# Substitutions in a minibinder modelled against a Uma2 family endonuclease

Target, a Uma2 family endonuclease from Eubacteriales (possibly one domain of it): MSLPQEKKYSYADLLAWEDDPTHYELYDGQLRALSSPTDVHQLILTELLTQIHTHLRGTCRKIYPAPLDVRLFENNGDNPKNVKTVVQPDLSVACKKNGKVDTRGIHGAPDLIIEILSPSTKQYDCLIKYKLYQQAGVKEYWIVDPDKQLVLVYMLEDGQYYVPEVYTAKDIVPVGVLEDCSVDLTKVFPEE

Starting binder, 64 residues: MSPLEELADVYLEFLEMLITGDFEDDLEEFKERFERLLKRYPDEDPQVRRIARRFYRLFRYFRR

This is the structural model for those sequences.
């Protein structure tokens, strides 16, 4: 068996592949292909998107569903050859007026990221991602588990996520970074 | 590590087990471990009560 060869990639490589139907994330130069989401994943995403978007109308904050590139550690104007970490969160919230949104997506930390776990991905990657989002300064991070019907909410306090609040399918969840916004989880998880 | 951080670490380990999880048989073992640690901290501490409330809500949810 030959040893695998690992090639390091940058955002410049991803930009060169825009016509490729496969979507990729990039983790410090390490490429990961994304799988197509399931119907359950998309129903949950749609309901979360709908509830939060309805709250955000008329404000500078916008919510974006995947696919959208988020270049977590990009400084404004960085050469794409030097950008080594790019994610495509299921949902991202950022303010268009603070200079973080451009034609390619978001650079720097969104205010809120929501990740919906899927059967085809390693769920521990989403749990490990909290360190990445903490480092980037993402103020609020949600992990949505369709199988367990749970939502974990991390809030950034003094540069660290601490103990997440956990919500079940019967709960109303406050969105901490958004004024007077709550998500009604009784409508989020599809009935079987 | 502070006593509150120690409780938080056990709770985070419990969450990781539940999310990655295959731990139906391990739930009671985690409860016993959490309760042994919890006895070392005063019940009147609001932060300790918050973590304990979160833990027991999850435990009951998954035991059902």
């Amino acid at each position: 068996m030959s040893l695998p060869q690992e090639k390091k990639y940058s955002y410049a490589d991803l930009l060169a592949w825009e016509d490729d139907p496969t979507h990729y994330e990039l983790y410090d130069g390490q490429l990961r292909a994304l799988s197509s989401p399931t119907d359950v994943h998309q129903l949950i995403l749609t309901e979360l998107l709908t509830q939060i978007h309805t709250h955000l109308r008329g404000t500078c904050r916008k919510i974006y569903p995947a696919p959208l590139d988020v270049r977590l550690f990009e400084n404004n104007g960085d050469n794409p050859k030097n950008v080594k970490t790019v994610v495509q969160p299921d949902l991202s919230v950022a303010c268009k007026k603070n200079g973080k949104v451009d034609t390619r997506g978001i650079h720097g930390a969104p205010d809120l990221i929501i990740e919906i776990l899927s059967p085809s991905t390693k769920q521990y990657d989403c749990l490990i991602k909290y360190k990445l989002y903490q480092q980037a300064g993402v103020k609020e991070y949600w992990i949505v588990d369709p199988d367990k019907q749970l939502v974990l909410v991390y809030m950034l306090e003094d540069g660290q996520y601490y103990v997440p609040e956990v919500y079940t399918a019967k709960d109303i969840v406050p969105v901490g970074v958004l004024e007077d916004c709550s998500v009604d989880l009784t409508k989020v998880f599809p009935e079987e | 590590m502070s006593p509150l951080e120690e409780l938080a670490d056990v709770y985070l380990e419990f969450l990781e087990m539940l999310i990655t999880g295959d731990f139906e048989d391990d739930l009671e073992e985690f409860k016993e471990r959490f309760e042994r640690l919890l006895k070392r901290y005063p019940d009147e501490d609001p932060q300790v009560r918050r973590i304990a409330r979160r833990f027991y809500r999850l435990f009951r949810y998954f035991r059902r």

The site on the target comprised a helical stretch (K122, Q123, C126, L127), strand residues (D145, Q149, L150, L152, E165, V166, Y167) and loop residues (L117, K148, V163, P164, T168, D171). The binder met it with helices 1 and 3. Below, residues numbered above 100 belong to the target, and all others to the binder.

All structures and binding effects described here were predicted by computer, and none was measured at the bench. Each mutant was built on, and compared with, the best design up to that point, called the reference.

## 1. L4M

L4M had an essentially neutral predicted effect. L4, near the start of helix 1, only grazed the target's Y162, and methionine made no lasting contact. So peripheral a position probably contributed little with either side chain. The starting design remained the reference.

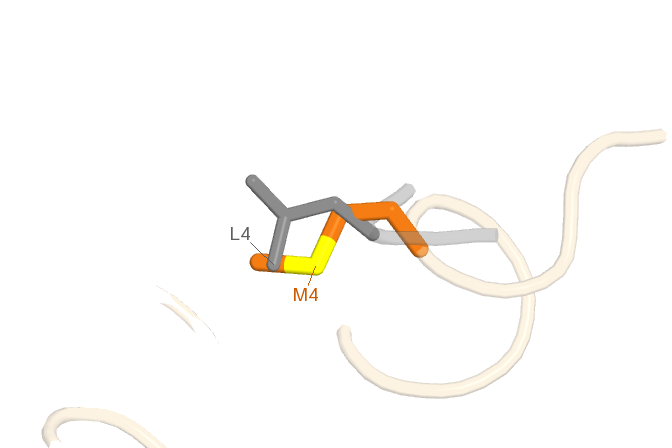
L4M with the old binder overlaid on the new pose and no target residue near enough to draw; close-ups show old side chains in gray, new ones in orange and target residues in blue. Here and below, any dashes link polar atoms that lie close in one sampled model; the text counts only contacts that most of the models share.

## 2. E5G + A8L + R57M + L58P

E5G + A8L + R57M + L58P was strongly disfavored by the calculation, and no reliable pose emerged. In the reference, E5 and A8 lay by the target's Y162, R57 hydrogen-bonded to the V166 backbone, and L58 rested against V166. Methionine cannot donate that bond, and proline and glycine tend to destabilize helices, so several causes were plausible.

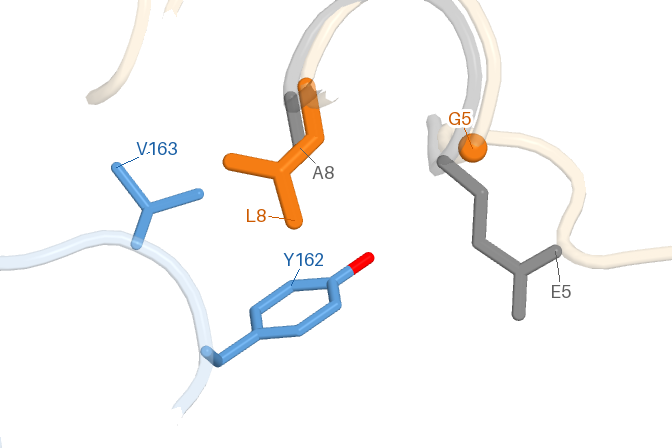
A8L and E5G overlaid on the earlier design's pose, beside target Y162 and V163.

## 3. E5R + R54K + R57N + L58Q

The predicted effect of E5R + R54K + R57N + L58Q was negative, again without a trustworthy pose. R54 had formed a salt bridge with the target's E165 and a hydrogen bond to the V163 backbone. Changing it while shortening residue 57 and making residue 58 polar may have loosened helix 3's hold along V163 to V166.

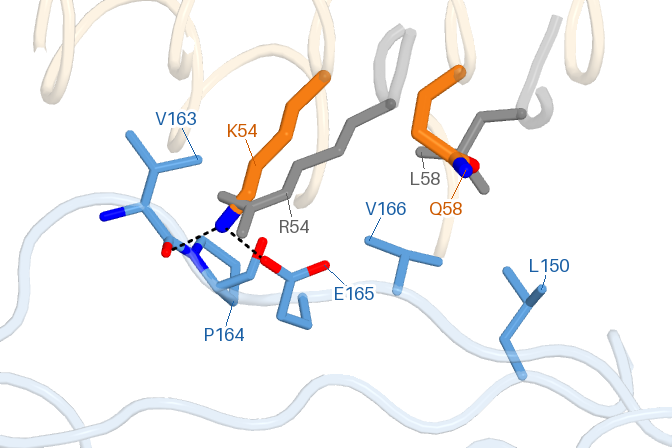
R54K and L58Q near target L150 and V163 to V166.

## 4. Y11H + L12I + E16I + I19N

Y11H + L12I + E16I + I19N left the prediction about level, although the pose shifted. H11 kept the target contact at V163, reached Y130 and P164, and hydrogen-bonded to Y154. I12 and I16 lay against L127, and D9 gained a salt bridge with K131. Meanwhile, residue 19 traded L152 for Q123, and L15 left P164. Gains and losses apparently cancelled, and the reference stood.

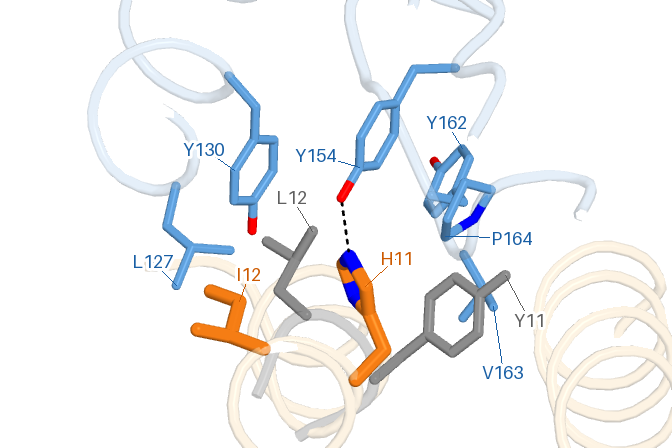
Y11H and L12I, with the old binder overlaid on the new pose, among target L127, Y130, Y154 and Y162 to P164.

## 5. R54L

R54L was strongly favored by the calculation. Leucine still lay against the target's E165 but gave up arginine's salt bridge and its hydrogen bond to the V163 backbone. The binder's R50, one helical turn away, took over both.

The polar interactions therefore survived, while position 54 gained a compact, helix-friendly hydrophobe that probably suited the nonpolar stem of E165. This mutant became the reference.

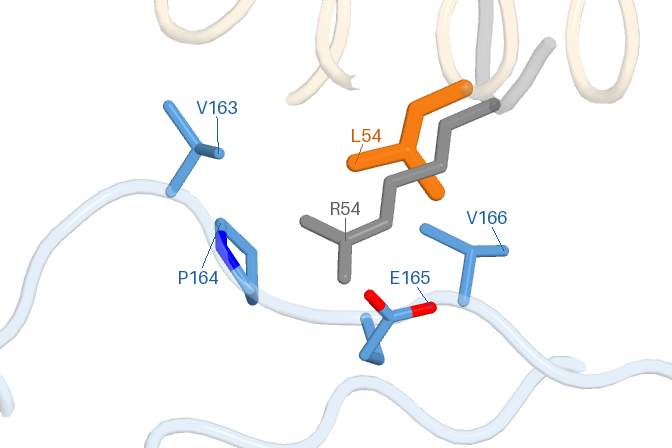
R54L beside target V163, P164, E165 and V166.

## 6. F23I + L54I

F23I + L54I had a negative predicted effect. Residue 23, in helix 2, lost a faint contact with the target's K148. I54 touched V166 as well as E165, and Y11 gained a hydrogen bond to the P164 backbone, while L15 moved from L152 to V166. The contacts did not clearly explain the decline. Beta-branched isoleucine may have suited helix 3 less well than leucine, but F23I could also have contributed.

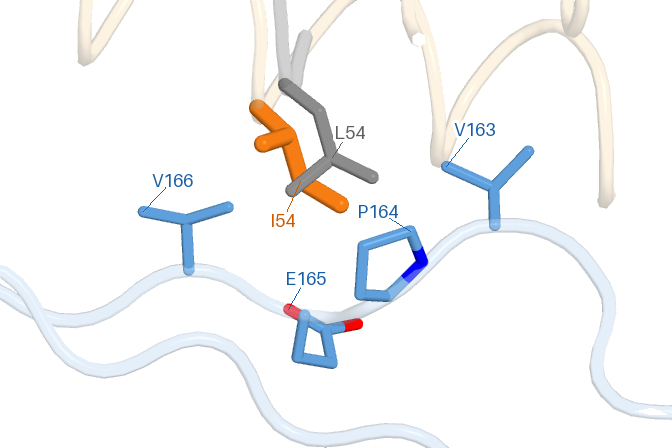
L54I beside target V163 to V166.

## 7. I19L + L54E

The calculation heavily disfavored I19L + L54E. L19 stayed on the target's D145, exchanged C126 for L152 and made a backbone hydrogen bond to Q123. E54 no longer packed against E165 and only brushed V166. R50 lost its bond to the V163 backbone, and T20 and I51 lost packing too. Repulsion between E54 and the target's E165 was a likely cause, though this pair alone could not establish it.

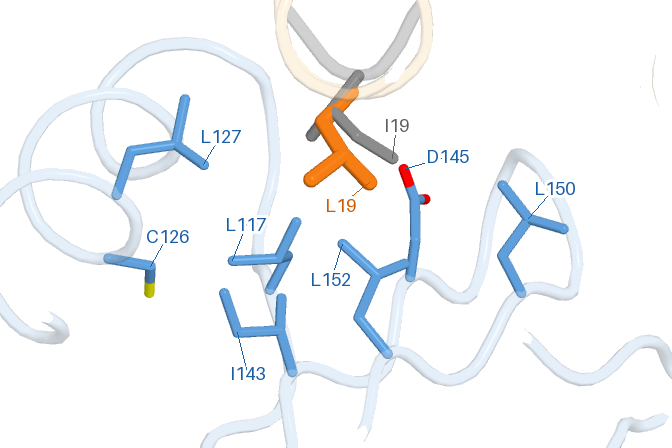
I19L among target residues including C126, D145, L150 and L152.

## 8. L15I + L18A + T20L + Y61H

For L15I + L18A + T20L + Y61H, the predicted effect was positive. T20 had touched the target's K122 and Q123, and leucine extended that contact to C126 and L127, plausibly covering more nonpolar surface. H61 preserved tyrosine's hydrogen bond to the K148 backbone and its packing on L150 and T168. A18 retained a bond to K148 that used the binder's backbone and so needed no large side chain.

I15 kept P164 but lost L152. Elsewhere, Y11 gained packing and a backbone hydrogen bond at P164, while I51 and L58 lost their contacts with V163 and V166. No single substitution could be credited, and all four entered the reference.

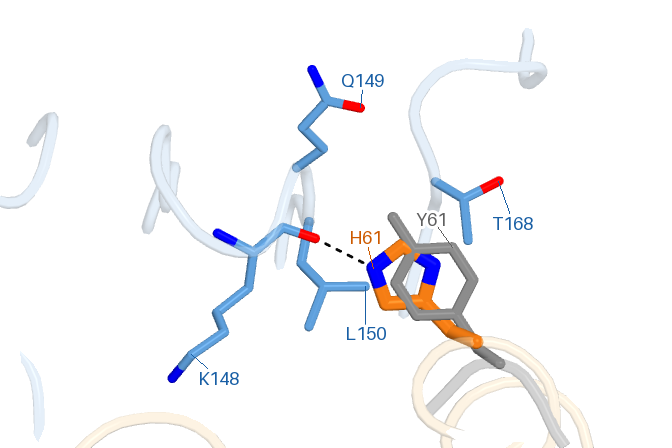
Y61H beside target K148, Q149, L150 and T168.

## 9. I19L

I19L alone made no appreciable difference to the prediction and was not kept. Leucine maintained isoleucine's contacts with the target's C126 and D145 and added L152. Either hydrophobe seemed acceptable here, which pointed toward L54E as the problem in mutant 7, albeit on a different background.

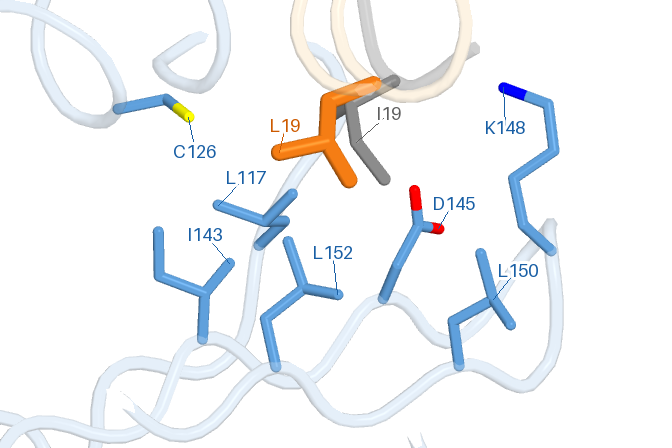
I19L with target residues including C126, D145, K148 and L152.

## 10. R53G

The predicted effect of R53G was neutral. It removed a salt bridge to the target's E165 and put nothing in its place. The bridge may have been redundant, since R50 was also placed to pair with E165. The reference retained R53.

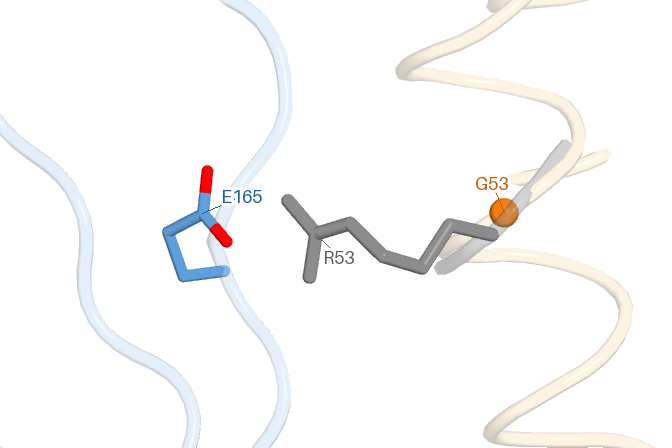
R53G near target E165.

## 11. F23P + D25E + F59Y + F62V

F23P + D25E + F59Y + F62V was neither favored nor disfavored by the calculation. Positions 23, 25 and 59 had no persistent target contact before or after. F62 had rested on the target's K148 and L150, whereas the shorter valine did not, suggesting that this packing at the end of helix 3 was dispensable. The reference was unchanged.

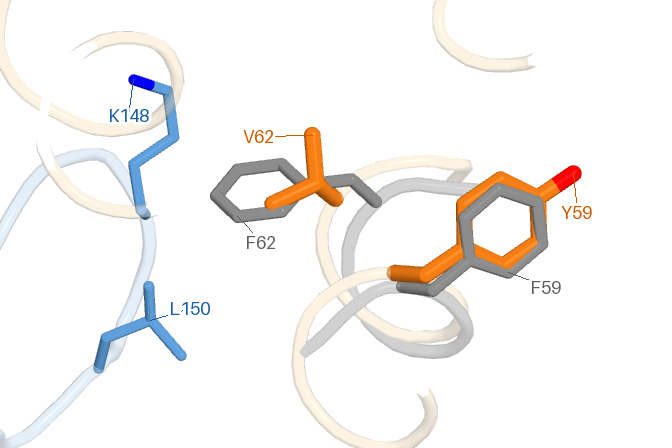
F62V and F59Y near target K148 and L150.

## 12. Y11L + H61N

Y11L + H61N had a strongly negative predicted effect. L11 still touched the target's V163 but lost both the packing and the hydrogen bond at P164, and L12 came away from V163. N61 only skimmed K148, L150 and T168, without histidine's backbone bond. Each substitution removed a ring that combined packing with hydrogen bonding, probably weakening both helices' attachment at once.

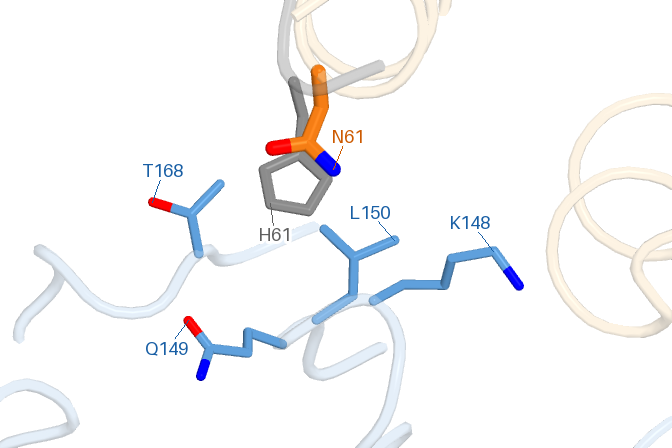
H61N beside target K148, Q149, L150 and T168.

## 13. L20Q + H61R

L20Q + H61R was disfavored by the calculation. Leucine's packing along the target helix dwindled to light glutamine contacts with Q123, Y124 and L127. R61 kept the hydrogen bond to the K148 backbone but no longer packed on L150 or T168. Lost nonpolar contact at either position, or both, could have explained the result.

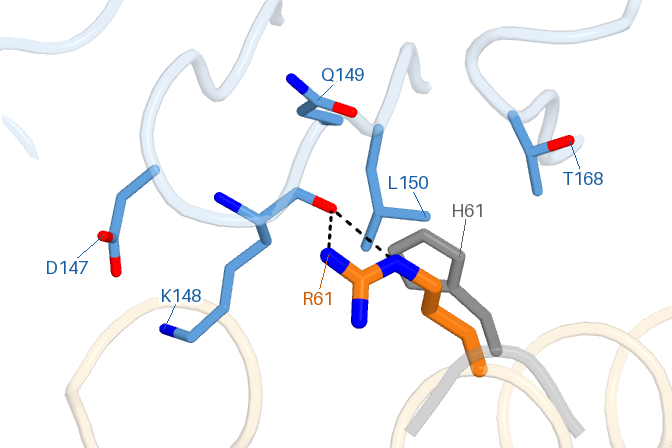
H61R near target D147 to L150 and T168.

## 14. D45S + R57K

The calculation favored D45S + R57K. Residue 45 sat in a loop and made no steady contact in either form. K57 did what R57 had done, hydrogen-bonding to the target's V166 backbone, packing on V166 and forming a salt bridge with D171. I15 regained L152, but the contacts otherwise offered little explanation. Both substitutions were carried into the reference.

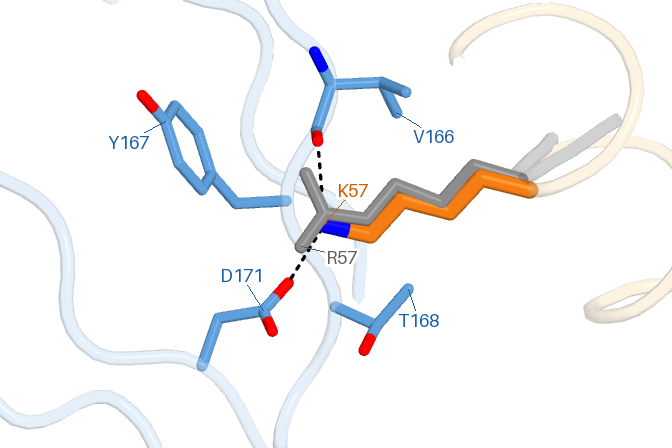
R57K beside target V166, Y167, T168 and D171.

## 15. I15D + I19A + L20Y + R50N

The predicted effect of I15D + I19A + L20Y + R50N was sharply negative, with no dependable pose. I15D put a charge where isoleucine had met the target's L152 and P164. I19A shrank the side chain covering C126 and L152, and L20Y added bulk by K122 and Q123. R50N removed a positive partner for E165. Any of these might have been damaging.

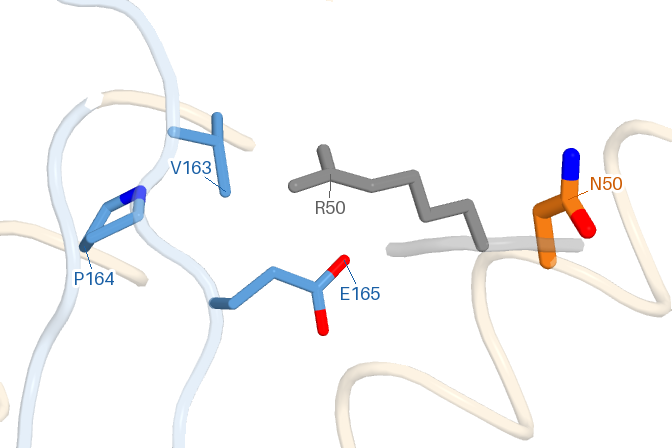
R50N overlaid on the earlier design's pose, near target V163, P164 and E165.

## 16. Y11F + I15A + L54I + H61F

Y11F + I15A + L54I + H61F was strongly disfavored by the calculation. Both phenylalanines kept their packing but could not hydrogen-bond to the target backbone at P164 and K148. A15 lost P164 and scarcely reached L152, and L58 left L150. New contacts from I54 and I51 to V163, and a backbone bond from I19 to K148, evidently did not compensate. Ring bulk alone may have been insufficient at 11 and 61, though the other substitutions clouded that inference.

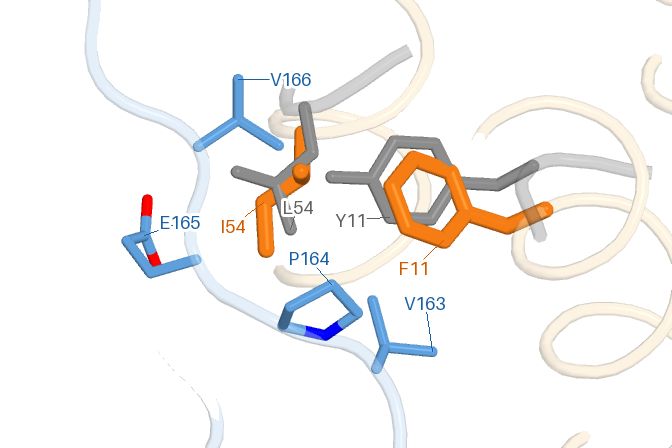
L54I and Y11F beside target V163 to V166.

## The final design and what the target wants

The best design was mutant 14, carrying L15I + L18A + T20L + D45S + R54L + R57K + Y61H. The calculation favored it strongly over the start and modelled its interface with confidence.

Final binder: MSPLEELADVYLEFIEMAILGDFEDDLEEFKERFERLLKRYPDESPQVRRIARLFYKLFRHFRR

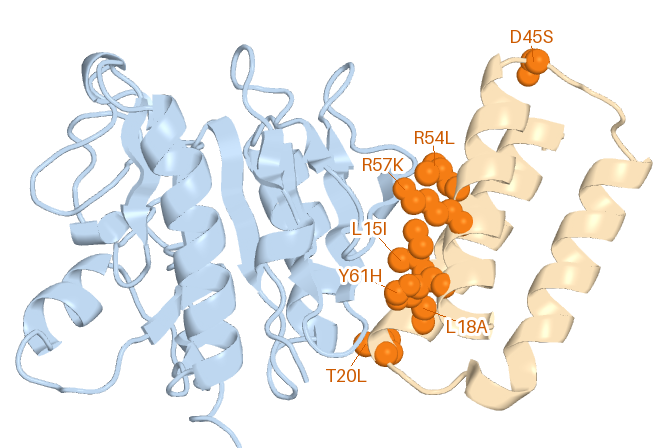
The final complex, with the target in pale blue, the binder in pale orange and side chains that differ from the start as orange spheres.

On helix 1, the predictions favored aliphatic side chains at 15, 19 and 20, covering the target's L152, P164 and the helix from K122 onward. At 11 and 61 they favored rings able to donate a hydrogen bond: tyrosine toward the P164 backbone, and histidine or the original tyrosine toward the K148 backbone. These preferences were inferred mostly from combined substitutions.

On helix 3, the clearest predicted gain came from leucine at 54, against E165 and V166. It was flanked by positive residues, with R50 serving E165 and the V163 backbone, and lysine or arginine at 57 serving D171 and the V166 backbone. L58 added packing on L150, while the side chains at 4, 53 and 62 appeared to matter little.

The predictions argued against an acidic residue at 54, small or polar replacements in helix 1's hydrophobic patch, proline within helix 3, and side chains at 11 and 61 that gave up either the packing or the hydrogen bond.